# Mutating a minibinder against a Rhizobium Rap1a/Tai family immunity protein

The target is a Rap1a/Tai family immunity protein from Rhizobium, possibly a single domain of it.

Target sequence: MKRWGLALVAAMTASTAQAGFFNGNDLYKNCTQSGSNSFMTGYVSGWVDKWQFDSYHVGEAARQKNKQSAPNADLMVEMVFLGVAIEGDICMPEKATAGQVADVFCKYLKDNPAQRAESGNMLLGKALAASFSCSN

Starting binder sequence: SEELRRKHRRLAELLVEAVLKIGEERGINLMPQQRRGKSIDEAEVYLWINDDDVRTVPIPLDESLEGVEKILRELIDA

This is the structural model for those sequences.
């Protein structure tokens, strides 16, 4: 008789939030469609909104932890700086439109076919840093 | 750029030094947060006062510690 006493090796349910839902190959298919490109404009709008939100609010968890512990100056410096670090080398024009951002992303995907297997969220960050760099 | 990141990090160090000093002096909890300013030469600085009140002020990236302290005291007293 087989015994159903096999202990599963502890399933280490690490957080699986890794590449997101789409890679560059998935996204590039939407760059060649005629007419309204509502999928790509939606994708880039969501990304930019989240990126901007995170750069404003990254310190919320750190502020809560800092309230519960004695102040740590080195940790505070890292948390104060983190919003700037999240912004990275992307200096988004104030009047950039979702259509313009989608066009930038599609050009990046077209010009970089070897990189399309990477996650869409990483590729968009690279595309914006290349086109809207914070130059001298 | 690397130089710009270095300037922002320097300002973050001054902000932390200033808020710890002022916070202890006044018996309040201060936490700064930093973003790029509208000008490349500035940061937009958010100051959380006792986790309830947030105020914002532009601070030059090349500001001195004494200047940062003065700006933050004025921001708190506003």
């Amino acid at each position: 008789m087989k015994r159903w006493g096999l202990a599963l090796v502890a399933a280490m349910t690490a957080s699986t939030a890794q590449a997101g839902f789409f890679n560059g190959n998935d996204l590039y298919k939407n760059c060649t469609q005629s007419g309204s490109n509502s999928f790509m404009t939606g994708y880039v709008s969501g990304w930019v909104d989240k990126w901007q939100f995170d750069s404003y609010h990254v310190g919320e968890a750190a502020r809560q932890k800092n309230k519960q512990s004695a102040p740590n100056a080195d940790l505070m410096v890292e948390m104060v700086f983190l919003g700037v670090a999240i912004e990275g080398d992307i200096c988004m024009p104030e009047k950039a439109t979702a259509g313009q951002v989608a066009d930038v992303f599609c050009k990046y995907l077209k010009d970089n076919p070897a990189q399309r297997a990477e996650s869409g969220n990483m590729l968009l960050g690279k595309a914006l840093a290349a086109s809207f760099s914070c130059s001298n | 750029s690397e130089e710009l990141r270095r300037k922002h990090r320097r300002l973050a160090e001054l902000l932390v030094e200033a808020v710890l000093k002022i916070g202890e002096e006044r018996g309040i909890n201060l936490m700064p947060q930093q973003r790029r300013g509208k000008s490349i030469d500035e940061a937009e600085v958010y100051l959380w006062i006792n986790d309830d009140d947030v105020r914002t002020v532009p601070i030059p990236l090349d500001e001195s510690l004494e200047g940062v302290e003065k700006i933050l005291r004025e921001l708190i007293d506003a």

Every structure here, and every rise, fall or lack of change in binding, is a computed estimate rather than a measurement.

## 1. What does R5→Y/Q33→H/R35→K do to the starting binder?

Result: Computed binding goes up, and this design becomes the parent.

On the binder's first helix, Y5 keeps arginine's contact with target F81, adds V84 and hydrogen-bonds to the G88 backbone. On the first strand, H33 trades a hydrogen bond to target R63 for one to the S55 backbone and settles against Y56 and G59. K35 still bonds to target S55 but lacks arginine's salt bridge to E87. The new rings plausibly cover more surface, though no mutation can be credited individually.

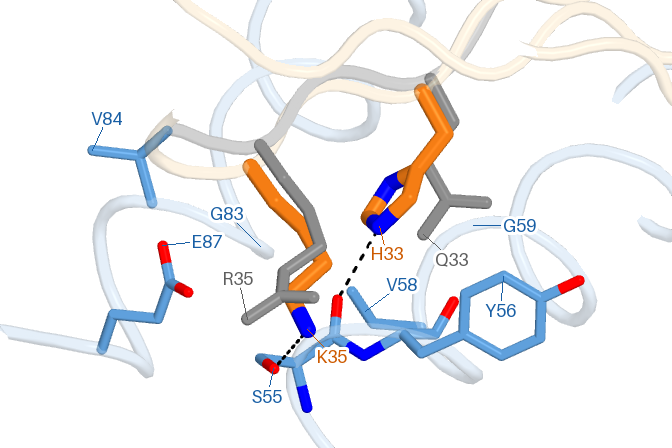
Q33→H and R35→K near target S55, Y56, G59 and E87, with old side chains gray, new ones orange and target residues blue. Only one of the repeated predictions is pictured each time, with dashes for its possible hydrogen bonds; the text follows the consensus of the predictions, so the two can differ.

## 2. How does H8→Y/A12→S/L30→R compare with the parent?

Result: Predicted binding is weaker, so the parent stays.

The binder shifts. Its helix position 8 moves from target F81 and V84 to V80 and F81, while position 12 leaves V80 for A73 and M76. Loop residue R30 only grazes the target. Binder Y5 loses its bond to target G88, and R9 switches its salt bridge from target E78 to D74. A larger ring and a new hydroxyl may fit this hydrophobic face poorly.

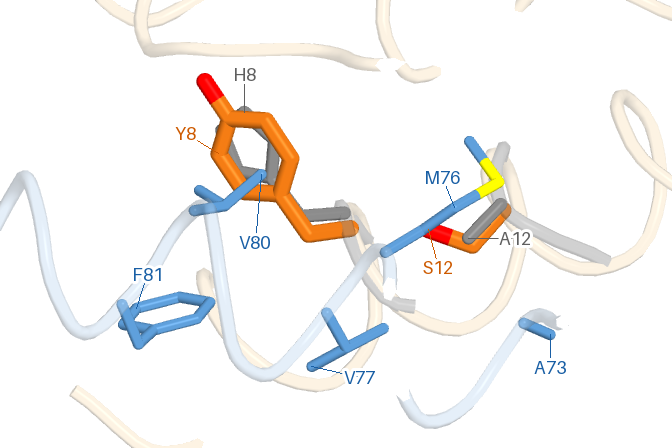
H8→Y and A12→S near target A73, M76, V80 and F81, with the old binder overlaid on the new pose.

## 3. What happens with V16→I/L20→M?

Result: Predicted affinity is much lower, and both mutations are dropped.

These helix residues cover a hydrophobic patch. I16 keeps target M76 and V77 but exchanges A73 for V80. Where L20 rests against target P71, A73 and M76, methionine merely brushes A73. Both replacements are nonpolar, which suggests that shape matters here too.

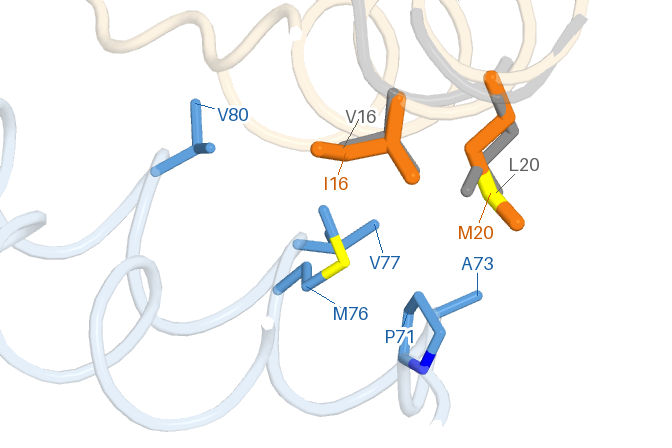
V16→I and L20→M beside target P71, A73, M76, V77 and V80.

## 4. What is the effect of P32→F?

Result: The calculation strongly disfavors it, and the parent is kept.

The binder's P32 lies on the first strand, against target V80. With phenylalanine, the model cannot place the binder reliably, so there are no trustworthy contacts to compare. A bulky, rigid ring may simply not fit.

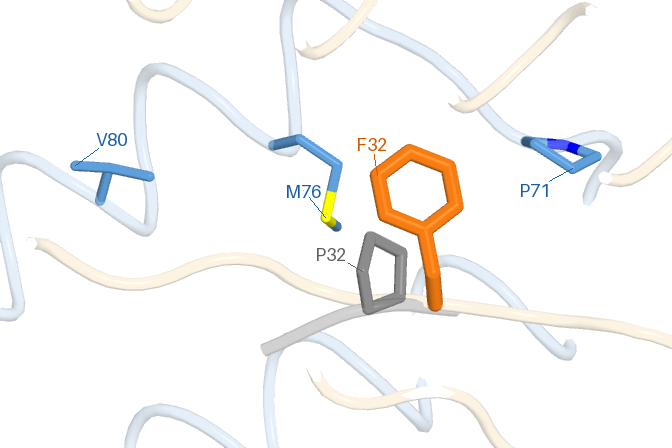
P32→F with target P71, M76 and V80.

## 5. Where does S1→Y/D51→Q lead?

Result: Computed binding falls sharply, so neither is carried forward.

The binder's terminal serine hardly reaches the target, whereas Y1 meets G88, D89 and C134 and bonds to the G88 backbone. Binder Y5 loses its own bond there. In a binder loop, Q51 replaces aspartate's salt bridges to target R63 and K67 with a hydrogen bond to K67. The added terminal contacts may not make up for the lost charge pairing.

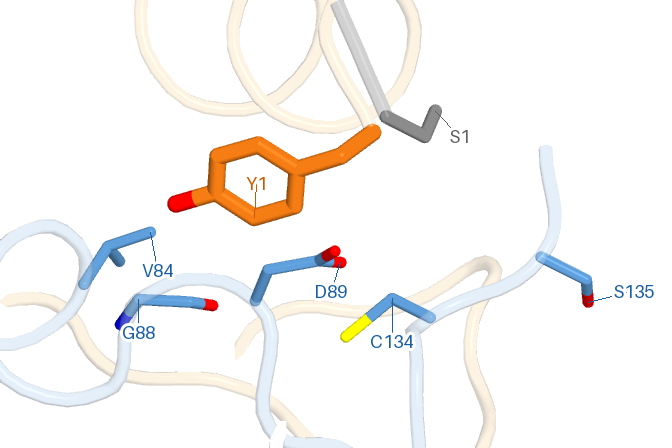
S1→Y near target G88, D89 and C134.

## 6. How does S1→E/H8→N/K35→E fare?

Result: Predicted affinity is lower, and the parent stands.

Binder N8 touches target F81 and V84 just as histidine does, and E35 keeps the hydrogen bond to target S55. But E35 now sits near target E87, and E1 near target D89. Repulsion between these like charges is a plausible cost, alongside the loss of backbone bonds made by binder Y5 and H33.

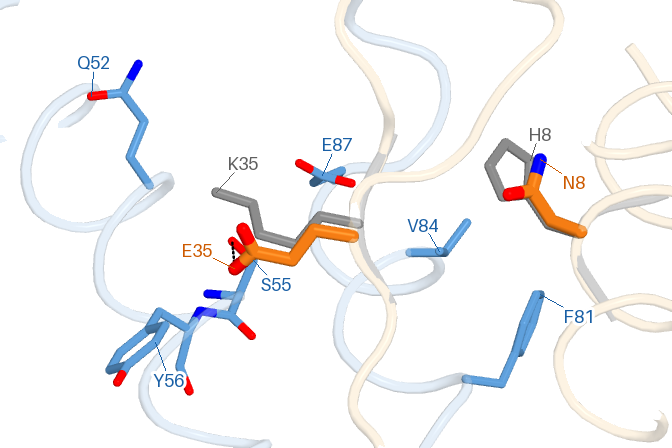
K35→E and H8→N with target S55, Y56, F81, V84 and E87.

## 7. What comes of Y5→W/K35→H?

Result: The pair is disfavored by the calculation and is discarded.

Binder W5 keeps target F81 and G88 and trades V84 for A85, but without tyrosine's hydroxyl it loses the G88 hydrogen bond. H35 bonds to the target S55 backbone and no longer reaches E87. Nearby, binder H33 loses its backbone hydrogen bonds. Either site could account for the decline.

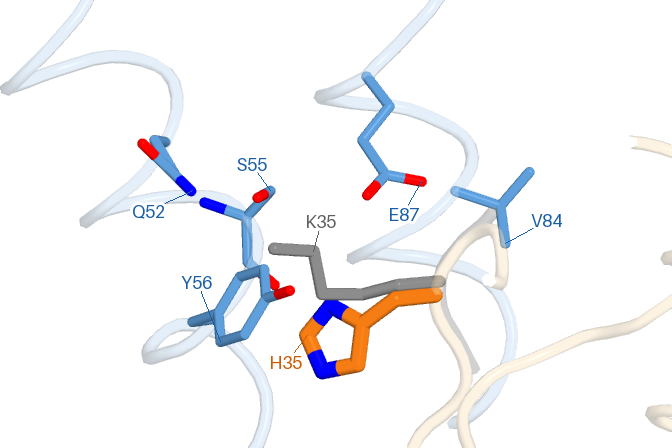
K35→H near target S55, Y56 and E87.

## 8. What does R9→K/V19→R/R36→K change?

Result: Predicted binding is far weaker, leaving the parent in place.

The binder adopts a different pose. On its helix, K9 touches target V77 instead of pairing with E78, and R19 reaches target P71 where valine only skims M76. On the strand, R36's hydrogen bonds to target E87 and G88 give way to a K36 contact with C91. Keeping the charge at 9 and 36 does not preserve the arrangement, though R19 could also be responsible.

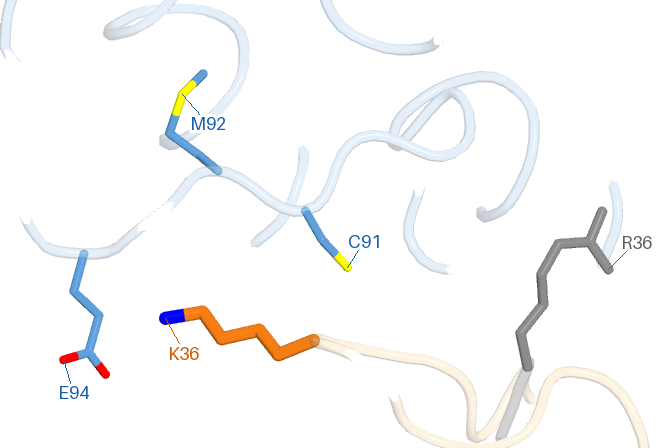
R36→K near target C91, M92 and E94, with the old binder overlaid on the new pose.

## 9. How does the calculation treat E13→D/Q34→K?

Result: Computed binding drops steeply, and both are rejected.

The shorter D13 on the binder's helix almost loses touch with target V77. On the strand, Q34 lies against target V80 and V84 and forms a backbone-to-backbone hydrogen bond with V80. K34 retains only the V80 contact, and its neighbor K35 lets go of target S55. A charge beside these valines may unseat the strand.

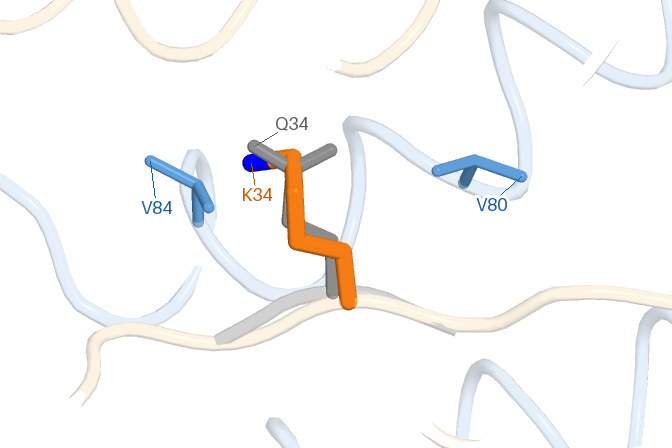
Q34→K beside target V80 and V84.

## 10. What follows from R9→A/L30→M/D51→N?

Result: Predicted affinity goes down, so the parent is unchanged.

Binder A9 gives up the salt bridge to target E78 and scarcely reaches F81. Position 30 stays marginal. N51 hydrogen-bonds to target R63 but, like glutamine in step 5, cannot form aspartate's salt bridges. Losses at 9 and 51 are both plausible causes.

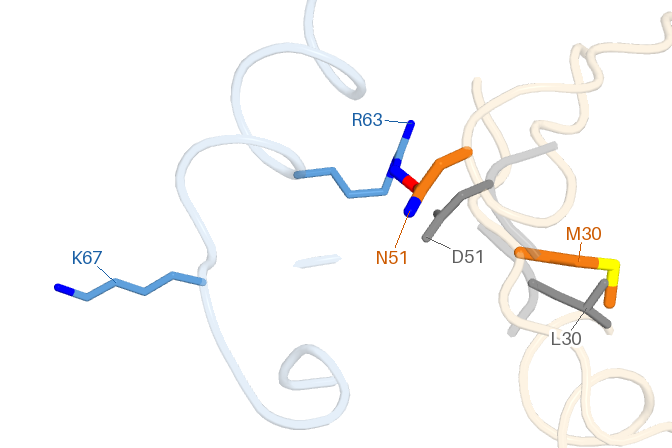
D51→N and L30→M with target R63 and K67.

## 11. What about H8→V/R9→V/Y46→M?

Result: This combination is heavily disfavored by the calculation and is not kept.

In the parent, H8 and R9 together engage target E78, F81 and V84, while Y46 on the second strand leans on target Y56. The mutant has no dependable predicted placement, so contacts cannot explain the drop. Valines are short and relatively poor helix formers, which may contribute.

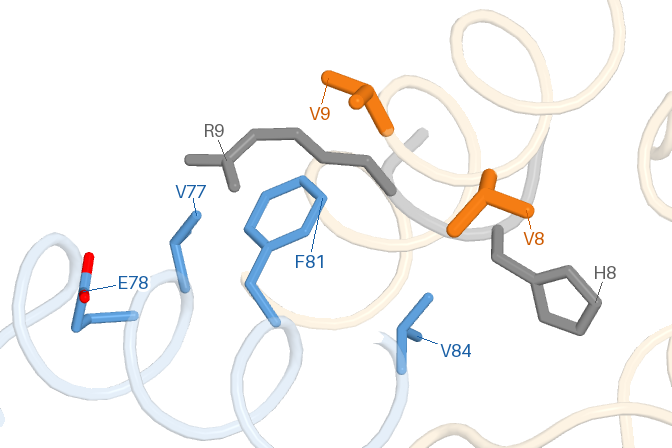
R9→V and H8→V with target V77, E78, F81 and V84.

## 12. What does V16→A do?

Result: Predicted binding is much weaker, and valine stays.

Binder V16 spans target A73, M76 and V77, while alanine reaches only M76. New contacts from binder V19 and M31 do not compensate. This single mutation suggests that the patch needs filling, and step 3 hints that extra bulk is no automatic gain.

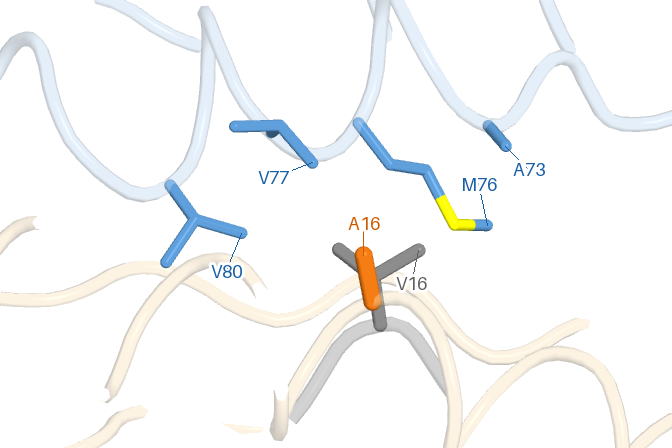
V16→A facing target A73, M76, V77 and V80.

## 13. How does H8→M/E13→D/P32→M turn out?

Result: Computed binding is essentially unchanged, and the parent is retained.

Binder M8 keeps target V84 but loses F81, and D13 has no lasting contact. M32 adds target M76 to V80, and binder H33 gains target M79 and V80. These gains may offset the losses, which include binder Y5's hydrogen bond and R9's salt bridge. Flexible methionine seems to fit where phenylalanine does not, and D13's presence here points toward Q34→K as the larger problem in step 9.

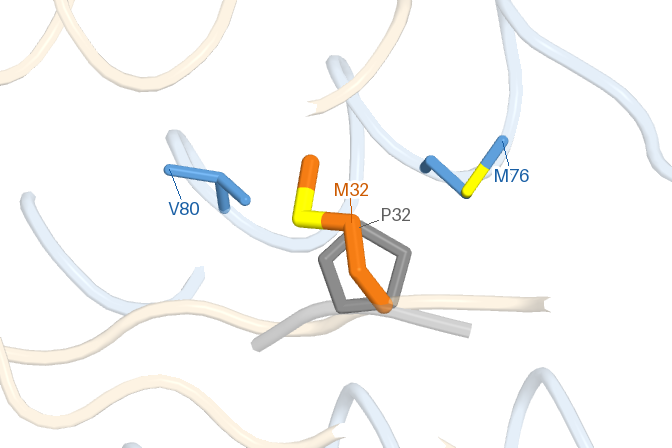
P32→M beside target M76 and V80.

## 14. What is the outcome of H33→M?

Result: Predicted affinity is lower, so histidine remains.

Binder M33 still lies against target Y56 and G59, but the hydrogen bonds to the S55 and Y56 backbone disappear. This strand position appears to reward a side chain that can bond to backbone as well as cover it.

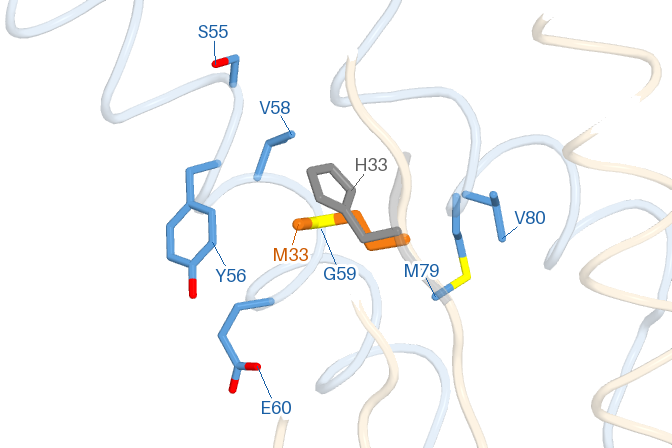
H33→M near target S55, Y56 and G59.

## 15. What happens with R9→Y?

Result: Computed binding goes up, making this the new parent.

Binder R9 forms a salt bridge with target E78 and touches F81. Tyrosine hydrogen-bonds to E78 instead, and its ring lies across target V77, E78 and F81. It probably suits this mixed surface by covering the nonpolar part while still offering the acid a partner. The gain comes despite lost contacts at binder M31 and H33.

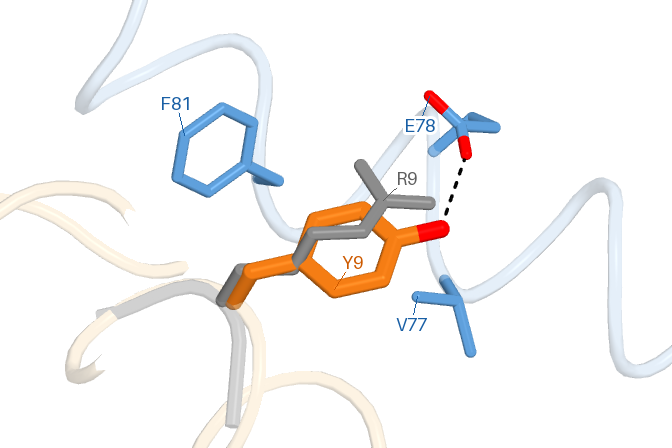
R9→Y against target V77, E78 and F81.

## 16. How does L20→F compare?

Result: Predicted binding is weaker, and leucine is kept.

In this parent, L20 touches target P71 and M76, whereas phenylalanine touches A73 and M76. Farther away, binder Q34 loses a backbone hydrogen bond to target V84, and R36 loses contact with that valine. The larger ring may nudge the binder enough to loosen its strand.

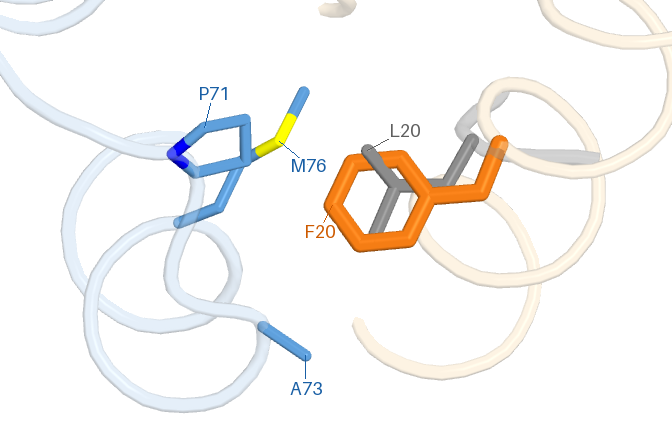
L20→F near target P71, A73 and M76.

## 17. What does N29→E/N50→D do?

Result: The calculation favors the pair, and both are carried forward.

Binder loop residue E29 only brushes target N66 and K67, as asparagine does. On the second strand, D50 comes just within reach of target R63, where N50 has no stable contact. Elsewhere, binder L20, M31 and H33 gain contacts, though H33 loses its bond to the target Y56 backbone. Direct contacts explain little, but longer-range attraction to target R63 and K67 may help.

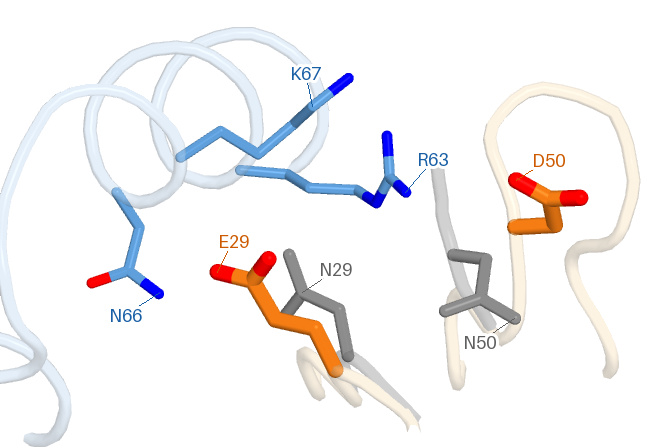
N29→E and N50→D near target R63, N66 and K67.

## The best design and what this target wants

The best design carries R5→Y/R9→Y/N29→E/Q33→H/R35→K/N50→D, from steps 1, 15 and 17. Its predicted binding is far stronger than the starting binder's, and its interface is modelled with confidence.

Final binder sequence: SEELYRKHYRLAELLVEAVLKIGEERGIELMPHQKRGKSIDEAEVYLWIDDDDVRTVPIPLDESLEGVEKILRELIDA

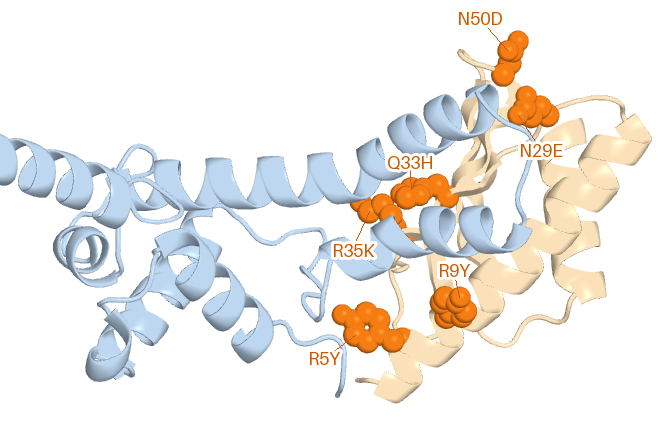
The whole final complex, with the target pale blue, the binder pale orange and side chains that differ from the start as orange spheres.

Along the binder's first helix, the predictions favor tyrosines at 5 and 9, which flank target F81 and hydrogen-bond to G88 and E78. Between them, H8 meets target F81 and V84. Farther along, A12, V16 and L20 provide closely fitted nonpolar side chains for target A73, M76, V77 and V80.

On the first strand, the favored design has M31 and P32 for nonpolar contact, and a hydrogen-bonding histidine at 33 for the target backbone around S55. Q34 pairs with the backbone of target V80 and V84, while K35 and R36 sit by target E87. Near target R63 and K67, the predictions favor acids: D51 for salt bridges, and E29 and D50, tested only together.

The clearest things to avoid, by these calculations, are alanine at 16, phenylalanine at 20 or 32, and methionine at 33. Combined mutations also caution against lysine at 34, neutralizing D51, and placing acids beside target E87 or D89.